Scientist: The target is a response regulator from Myxococcota.

Target sequence: MRILVVEDQDSIRKMIEALVQARGYSVTAVANGAKAIDVATTDPPKLVLLDLMLPGQYDGFEVCRRLRADPTTRSIPVIIISALDDPDSRAKATDAGANAYYTKPFSPIALLKEIERQVGAG

Starting minibinder: SVEEILDEMEKIEPKLPADKKKVARRMTAFFRKLLKENGGELSDEEYKAMKNFLKDLKEEAKN

A model of the two together, with the target as the first chain:
Amino acid sequence: MRILVVEDQDSIRKMIEALVQARGYSVTAVANGAKAIDVATTDPPKLVLLDLMLPGQYDGFEVCRRLRADPTTRSIPVIIISALDDPDSRAKATDAGANAYYTKPFSPIALLKEIERQVGAG
Amino acid sequence: SVEEILDEMEKIEPKLPADKKKVARRMTAFFRKLLKENGGELSDEEYKAMKNFLKDLKEEAKN
């Protein structure tokens, strides 16, 4: 069972990767939105962990919108992990199609439980 | 300090449910490796993440 992790900060990305791997998931980790879209459409994951604040062409909101627009990736659960904590950012993430939203610094155990809920509900 | 937090994480591990013990061991090892690679220091974000993980482990040990 593979999870796609989208986070631009190296140490945080590696920490999330280690956390998710410790629960037995396979992980593909990318640092930008363009790679996230490419990976998700080429080799669809069971779930996406997505930072909203990504460098380059696509921020996390746009990544989520694009995943929802493509039939290949439309149904994949998306959990947001972001430093943004304001109601507008949460509303935009919901409108873009995100399934859950966790602010940084996040609870690692709560995140693992949410991942299990999303992939186990199917 | 960083090392005190890591020691505390190791002391909590035996009190955790079996599935959380593996997570605790993996994350403790990750932070120890990161600390060694960084010459004994963690960034503010890394430190906050480690502290937040310790908080989670303490809560899991109570349940």

Colleague: All the structures and binding effects we discuss are computational predictions, and none comes from an experimental measurement.

Scientist: What does D19E do in the binder's second helix?

Colleague: Its predicted effect is neutral, so the starting design remains the parent sequence. Glutamate keeps the negative charge and adds a little reach, but neither version has a reliable placement on the target from which to read contacts.

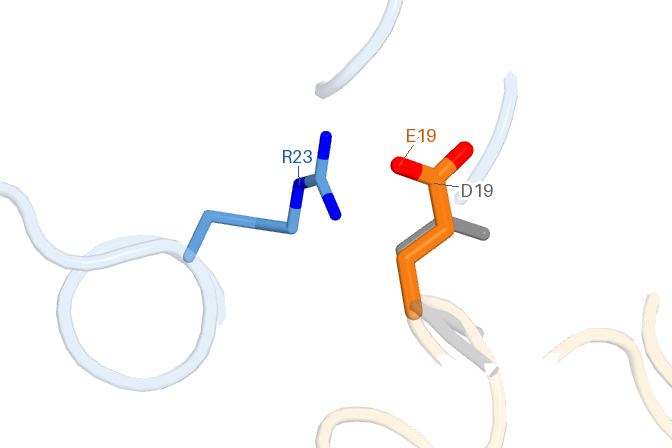
Binder replacement D19E with target R23, showing the old side chain in gray, the new one in orange and the target in blue. In every panel, a dashed line is a polar contact in that particular model; the discussion ignores those that don't recur across predictions.

Scientist: How about F30W in helix 2, with A49E and E60Q in helix 3?

Colleague: The predicted effect is negative, and the mutant is dropped. It enlarges an aromatic ring, adds one acid and removes another. The binding arrangement is uncertain before and after, so no contact explains the decline.

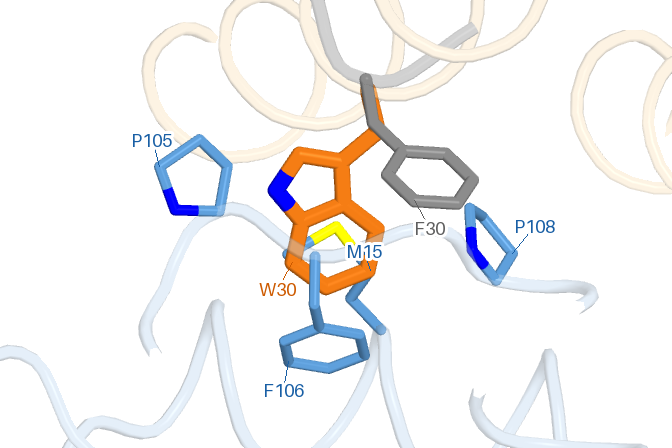
F30W with target M15, P105, F106 and P108, the old binder overlaid on the new pose.

Scientist: And V23W alone, in helix 2?

Colleague: That is also predicted to be negative, so valine stays. Tryptophan may be too bulky here, although without a dependable model of either complex that is only a guess.

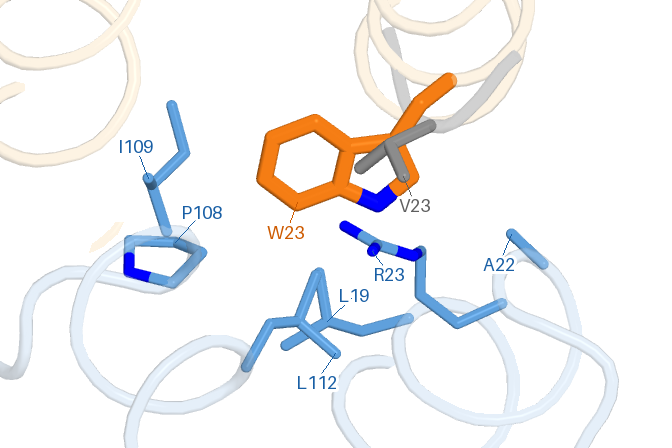
V23W with target L19, A22, R23, P108, I109 and L112.

Scientist: What happens with F30Y in helix 2, plus E45D and F53N in helix 3?

Colleague: Together they have a negative predicted effect, and none is kept. The mutant adds a hydroxyl, shortens an acid and trades a hydrophobic ring for a small amide. Its position on the target remains unresolved, and I cannot single out a cause.

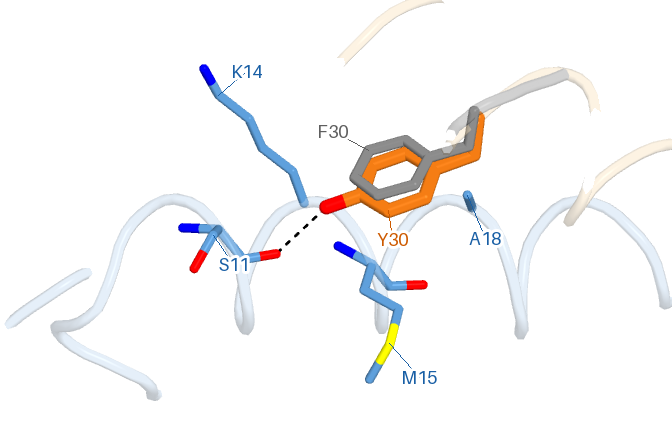
F30Y with target S11, K14, M15 and A18.

Scientist: What about I12Y, in the binder's first helix?

Colleague: The prediction is neutral, leaving the parent sequence as it is. Exchanging a branched aliphatic side chain for an aromatic one still yields no convincing way to dock.

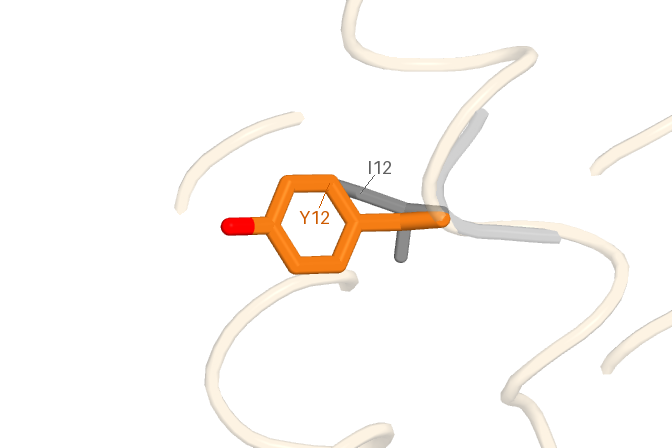
Binder replacement I12Y, with no target residue close enough to draw.

Scientist: How does A49L fare in helix 3?

Colleague: The predicted effect is strongly positive, and this mutant becomes the parent sequence. With alanine the binder has no settled placement. With leucine it has one, and the new side chain nestles against target M15, P105 and F106, a nonpolar patch where a helix meets a loop. Leucine probably fills space that alanine's methyl group cannot reach, anchoring the binder.

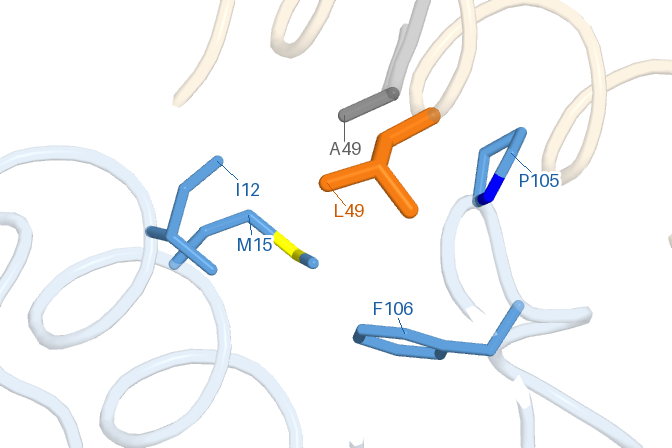
A49L with target I12, M15, P105 and F106.

Scientist: On that background, what do K20E, R26W and F30H do, all in helix 2?

Colleague: They have a large negative predicted effect and are discarded. Binder K20 lies against target I109, near the like charge of target R23, whereas E20 forms a salt bridge with that arginine. Binder W26 keeps the contact with target A22 and adds Q21. However, binder F30 covers target K14, M15 and A18, while the smaller, more polar histidine retains only A18.

Binder M27 also loses target M15, and binder E46 gives up its hydrogen bond to target S11 while gaining contact with M15. Disrupted hydrophobic packing may outweigh the better charge pairing, though the replacements are not separated here.

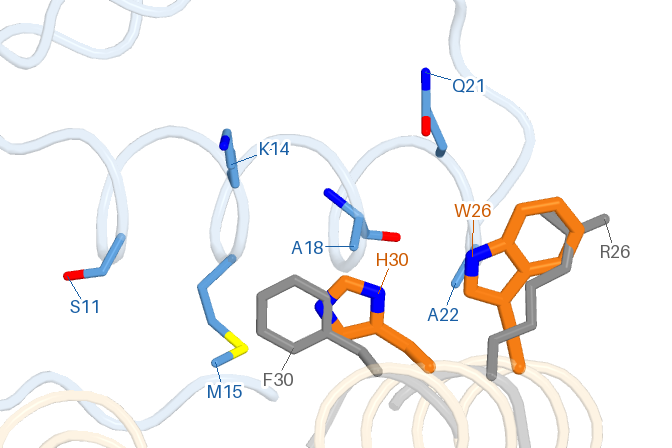
F30H and R26W with target S11, K14, M15, A18, Q21 and A22.

Scientist: What comes of K22P, in the same helix?

Colleague: It is positive in the predictions and joins A49L in the parent sequence. Lysine and proline both just graze target A22, so the direct contact explains little, although binder R26 gains contact with target A18. Proline restricts the backbone and is often tolerated near the start of a helix, so it may help position this one.

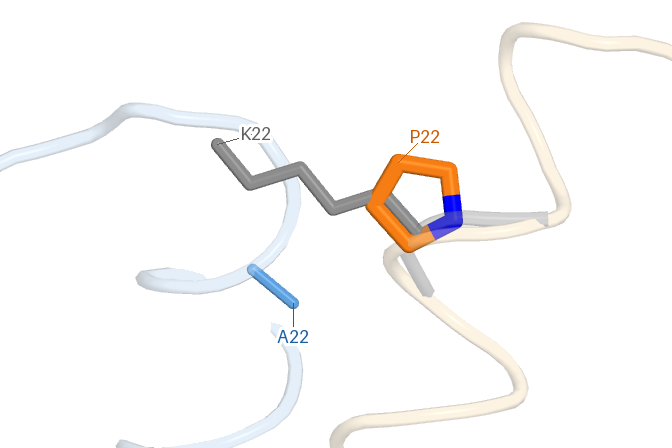
Binder replacement K22P with target A22.

Scientist: Suppose M27V in helix 2 comes with E46D and F53A in helix 3?

Colleague: The predicted effect is strongly negative, so the parent sequence stands. Binder M27 rests against target M15, A18 and L19, but valine only skims M15 and L19. Binder F53 covers target P108 and I109, while alanine scarcely reaches P108. Binder D46 keeps the hydrogen bond to target S11 but loses the packing there.

Elsewhere, binder K20 loses target I109 and binder E45 loses target Q9 and I12, although binder R26 gains target Q21. Shortening all three side chains probably leaves the interface underfilled, with each one's share unknown.

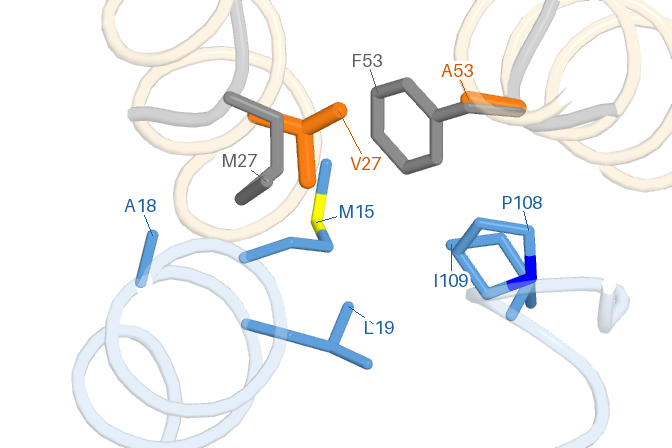
M27V and F53A with target M15, A18, L19, P108 and I109.

Scientist: What is the result of V23T in helix 2?

Colleague: A large negative effect is predicted, and threonine is not kept. Binder V23 fits against target A22, R23 and L112, whereas threonine makes only glancing contact with those and L19. Binder D19 also loses its salt bridge to target R23, and binder K20 loses target I109. Since valine and threonine are similar in size, the likely problem is polarity: a hydroxyl is costly to bury against nonpolar groups.

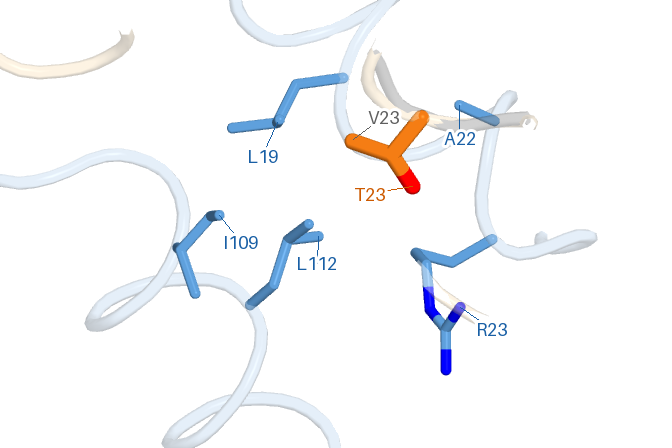
V23T with target L19, A22, R23, I109 and L112.

Scientist: And R26A, a turn farther along?

Colleague: That comes out neutral in the predictions, and arginine stays. Binder R26 lies across target A18 and A22, which alanine hardly reaches, and binder F31 loses its contact with target M15. The long side chain at position 26 therefore seems dispensable, even though it touches the target.

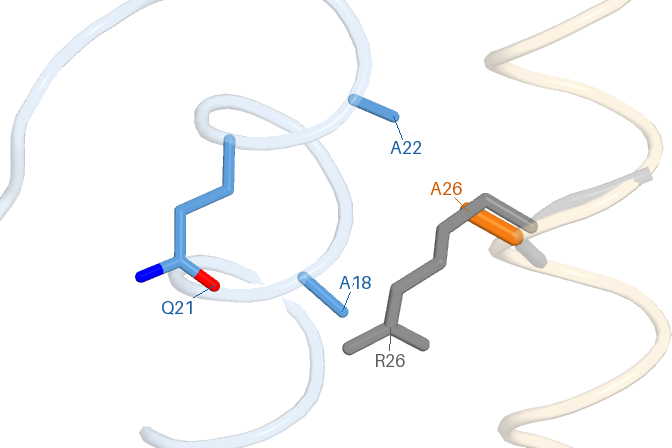
R26A with target A18, Q21 and A22.

Scientist: How does the binder respond to K48Q in helix 3?

Colleague: Essentially no change is predicted, so the parent sequence keeps lysine. Both side chains lean on target P105, though binder F30 loses target A18 in the mutant. The contact with proline probably relies on the methylene groups that lysine and glutamine share, with little need for charge.

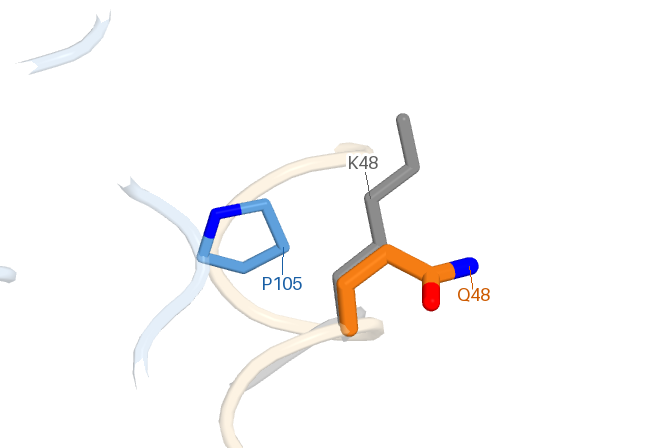
K48Q with target P105.

Scientist: What about F30R by itself, in helix 2?

Colleague: Its predicted effect is negative, and phenylalanine stays. The ring sits against target K14, M15 and A18, while arginine merely brushes K14. Binder L49 also loses target P105. This mutant isolates position 30 and suggests that the patch suits a nonpolar ring better than a positive side chain, particularly beside a target lysine.

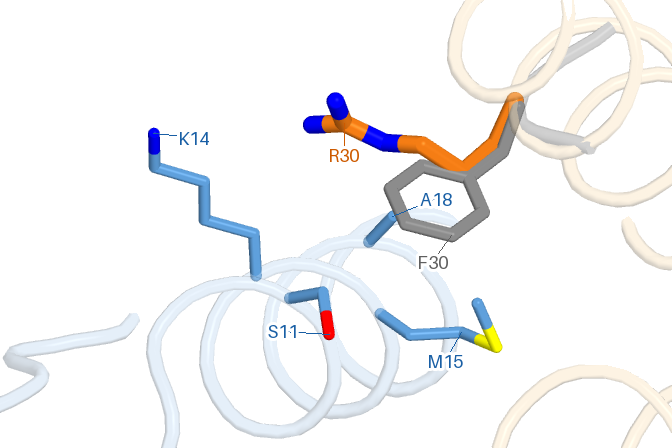
F30R with target S11, K14, M15 and A18.

Scientist: What does E45Q do in helix 3?

Colleague: The predicted effect is neutral, and the replacement is not adopted. Binder E45 forms a hydrogen bond with target Q9 and a salt bridge with target K104, and it rests on target I12. Glutamine retains only the I12 contact. Those polar interactions may bring little net benefit, perhaps because water competes for the same groups.

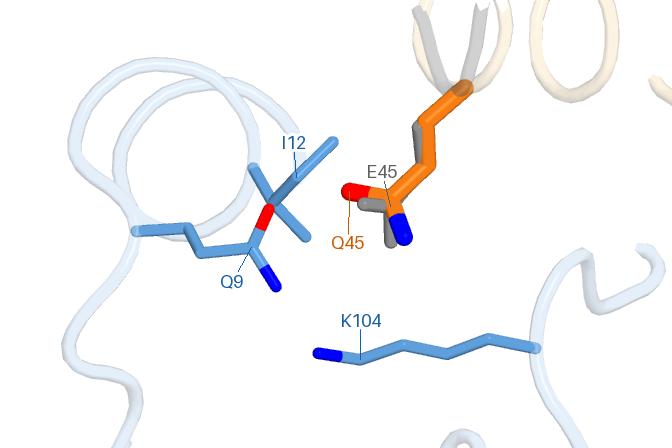
E45Q with target Q9, I12 and K104.

Scientist: How about L6V in helix 1, D19E in helix 2 and S43D in a loop?

Colleague: For that mutant the prediction is negative, and the parent sequence is unchanged. Binder D19 holds target R23 through a salt bridge and a backbone hydrogen bond, while E19 makes no lasting contact. Binder K20 moves away from target R23, and both it and binder E60 lose target I109.

Binder positions 6 and 43 have no consistent contact with the target before or after, but they could affect the fold. The decline cannot be assigned to D19E, which alone is neutral in the starting design.

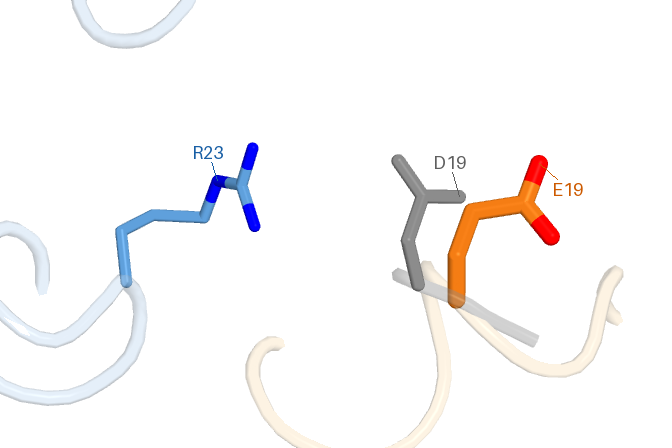
D19E with target R23.

Scientist: And M27I in helix 2?

Colleague: It has a neutral predicted effect, so methionine stays. Isoleucine preserves the contacts with target A18 and L19 but gives up M15, and binder F30 loses target A18. A hydrophobic side chain that reaches A18 and L19 appears sufficient here.

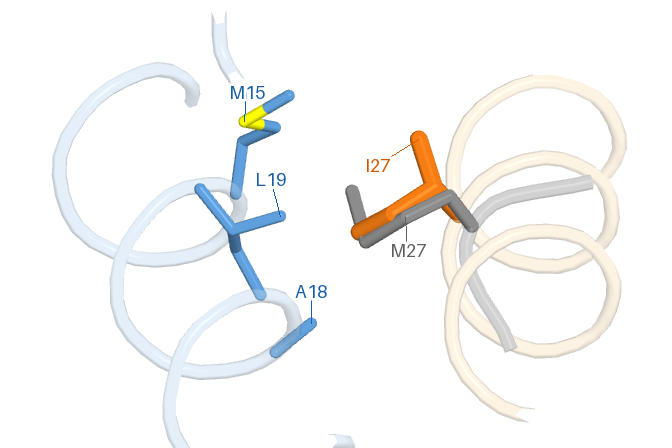
M27I with target M15, A18 and L19.

Scientist: What happens when V23I and M27L in helix 2 are combined with E45M in helix 3?

Colleague: The predicted effect is positive, and all three enter the parent sequence. Binder I23 keeps target A22 and L112 but loses R23. Binder L27 keeps target A18 and L19 but loses M15. Binder M45 exchanges glutamate's polar interactions and its contact with target I12 for packing against target K104 and P105.

Binder D19 loses its salt bridge to target R23, binder K20 is no longer near that like charge, and binder F30 loses target A18. A better nonpolar fit or less repulsion could account for the gain, but the contacts do not settle it, and no single replacement can take the credit.

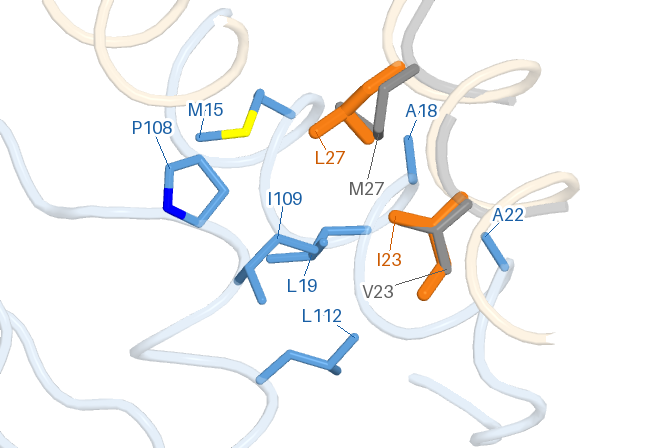
V23I and M27L with target M15, A18, L19, A22, P108, I109 and L112.

Scientist: Which design comes out best overall?

Colleague: The one carrying K22P, V23I, M27L, E45M and A49L. Its predicted effect relative to the start is strongly positive, and its interface is modelled with confidence.

Final sequence: SVEEILDEMEKIEPKLPADKKPIARRLTAFFRKLLKENGGELSDMEYKLMKNFLKDLKEEAKN

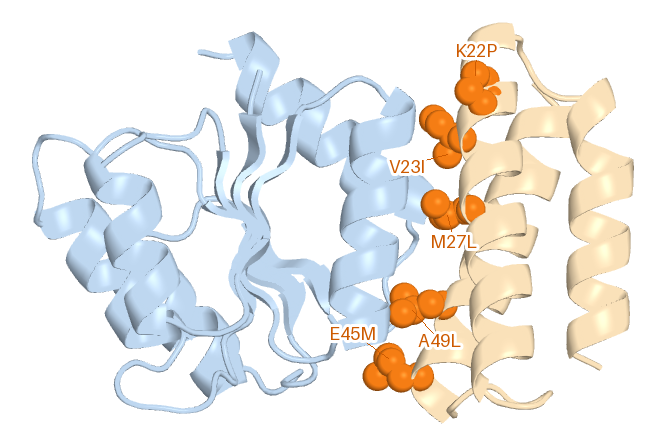
The whole final complex, with the target in pale blue, the binder in pale orange and the side chains that differ from the start as orange spheres.

Scientist: So what does this target want from a binder?

Colleague: The predictions favor hydrophobic coverage, from binder helices 2 and 3, of the target helix bearing M15, A18, L19 and A22 and the neighboring stretch from P105 to L112. The clearest evidence is for leucine at binder position 49, against target M15, P105 and F106. Binder position 23 suits valine or isoleucine against target A22 and L112, and position 30 suits phenylalanine against target K14 and M15. Position 27 accepts methionine, isoleucine or leucine. Binder F53, over target P108 and I109, and binder M45 have support only from combined replacements, while proline at position 22 helps with hardly any contact.

Polar contacts surround this core in the final model. Binder R26, E46 and D56 form hydrogen bonds with target Q21, S11 and S107, respectively. Binder N52 bonds to the backbone of target P105 and F106, and binder E60 pairs with target K113. Such contacts need not all matter, since removing the charge at binder position 26, 45 or 48 changes little.

The predictions argue against alanine at binder position 49, threonine or tryptophan at 23, arginine at 30, and shrinking 27, 46 and 53 together. They favor keeping the central side chains nonpolar and well fitted over adding salt bridges at the edge.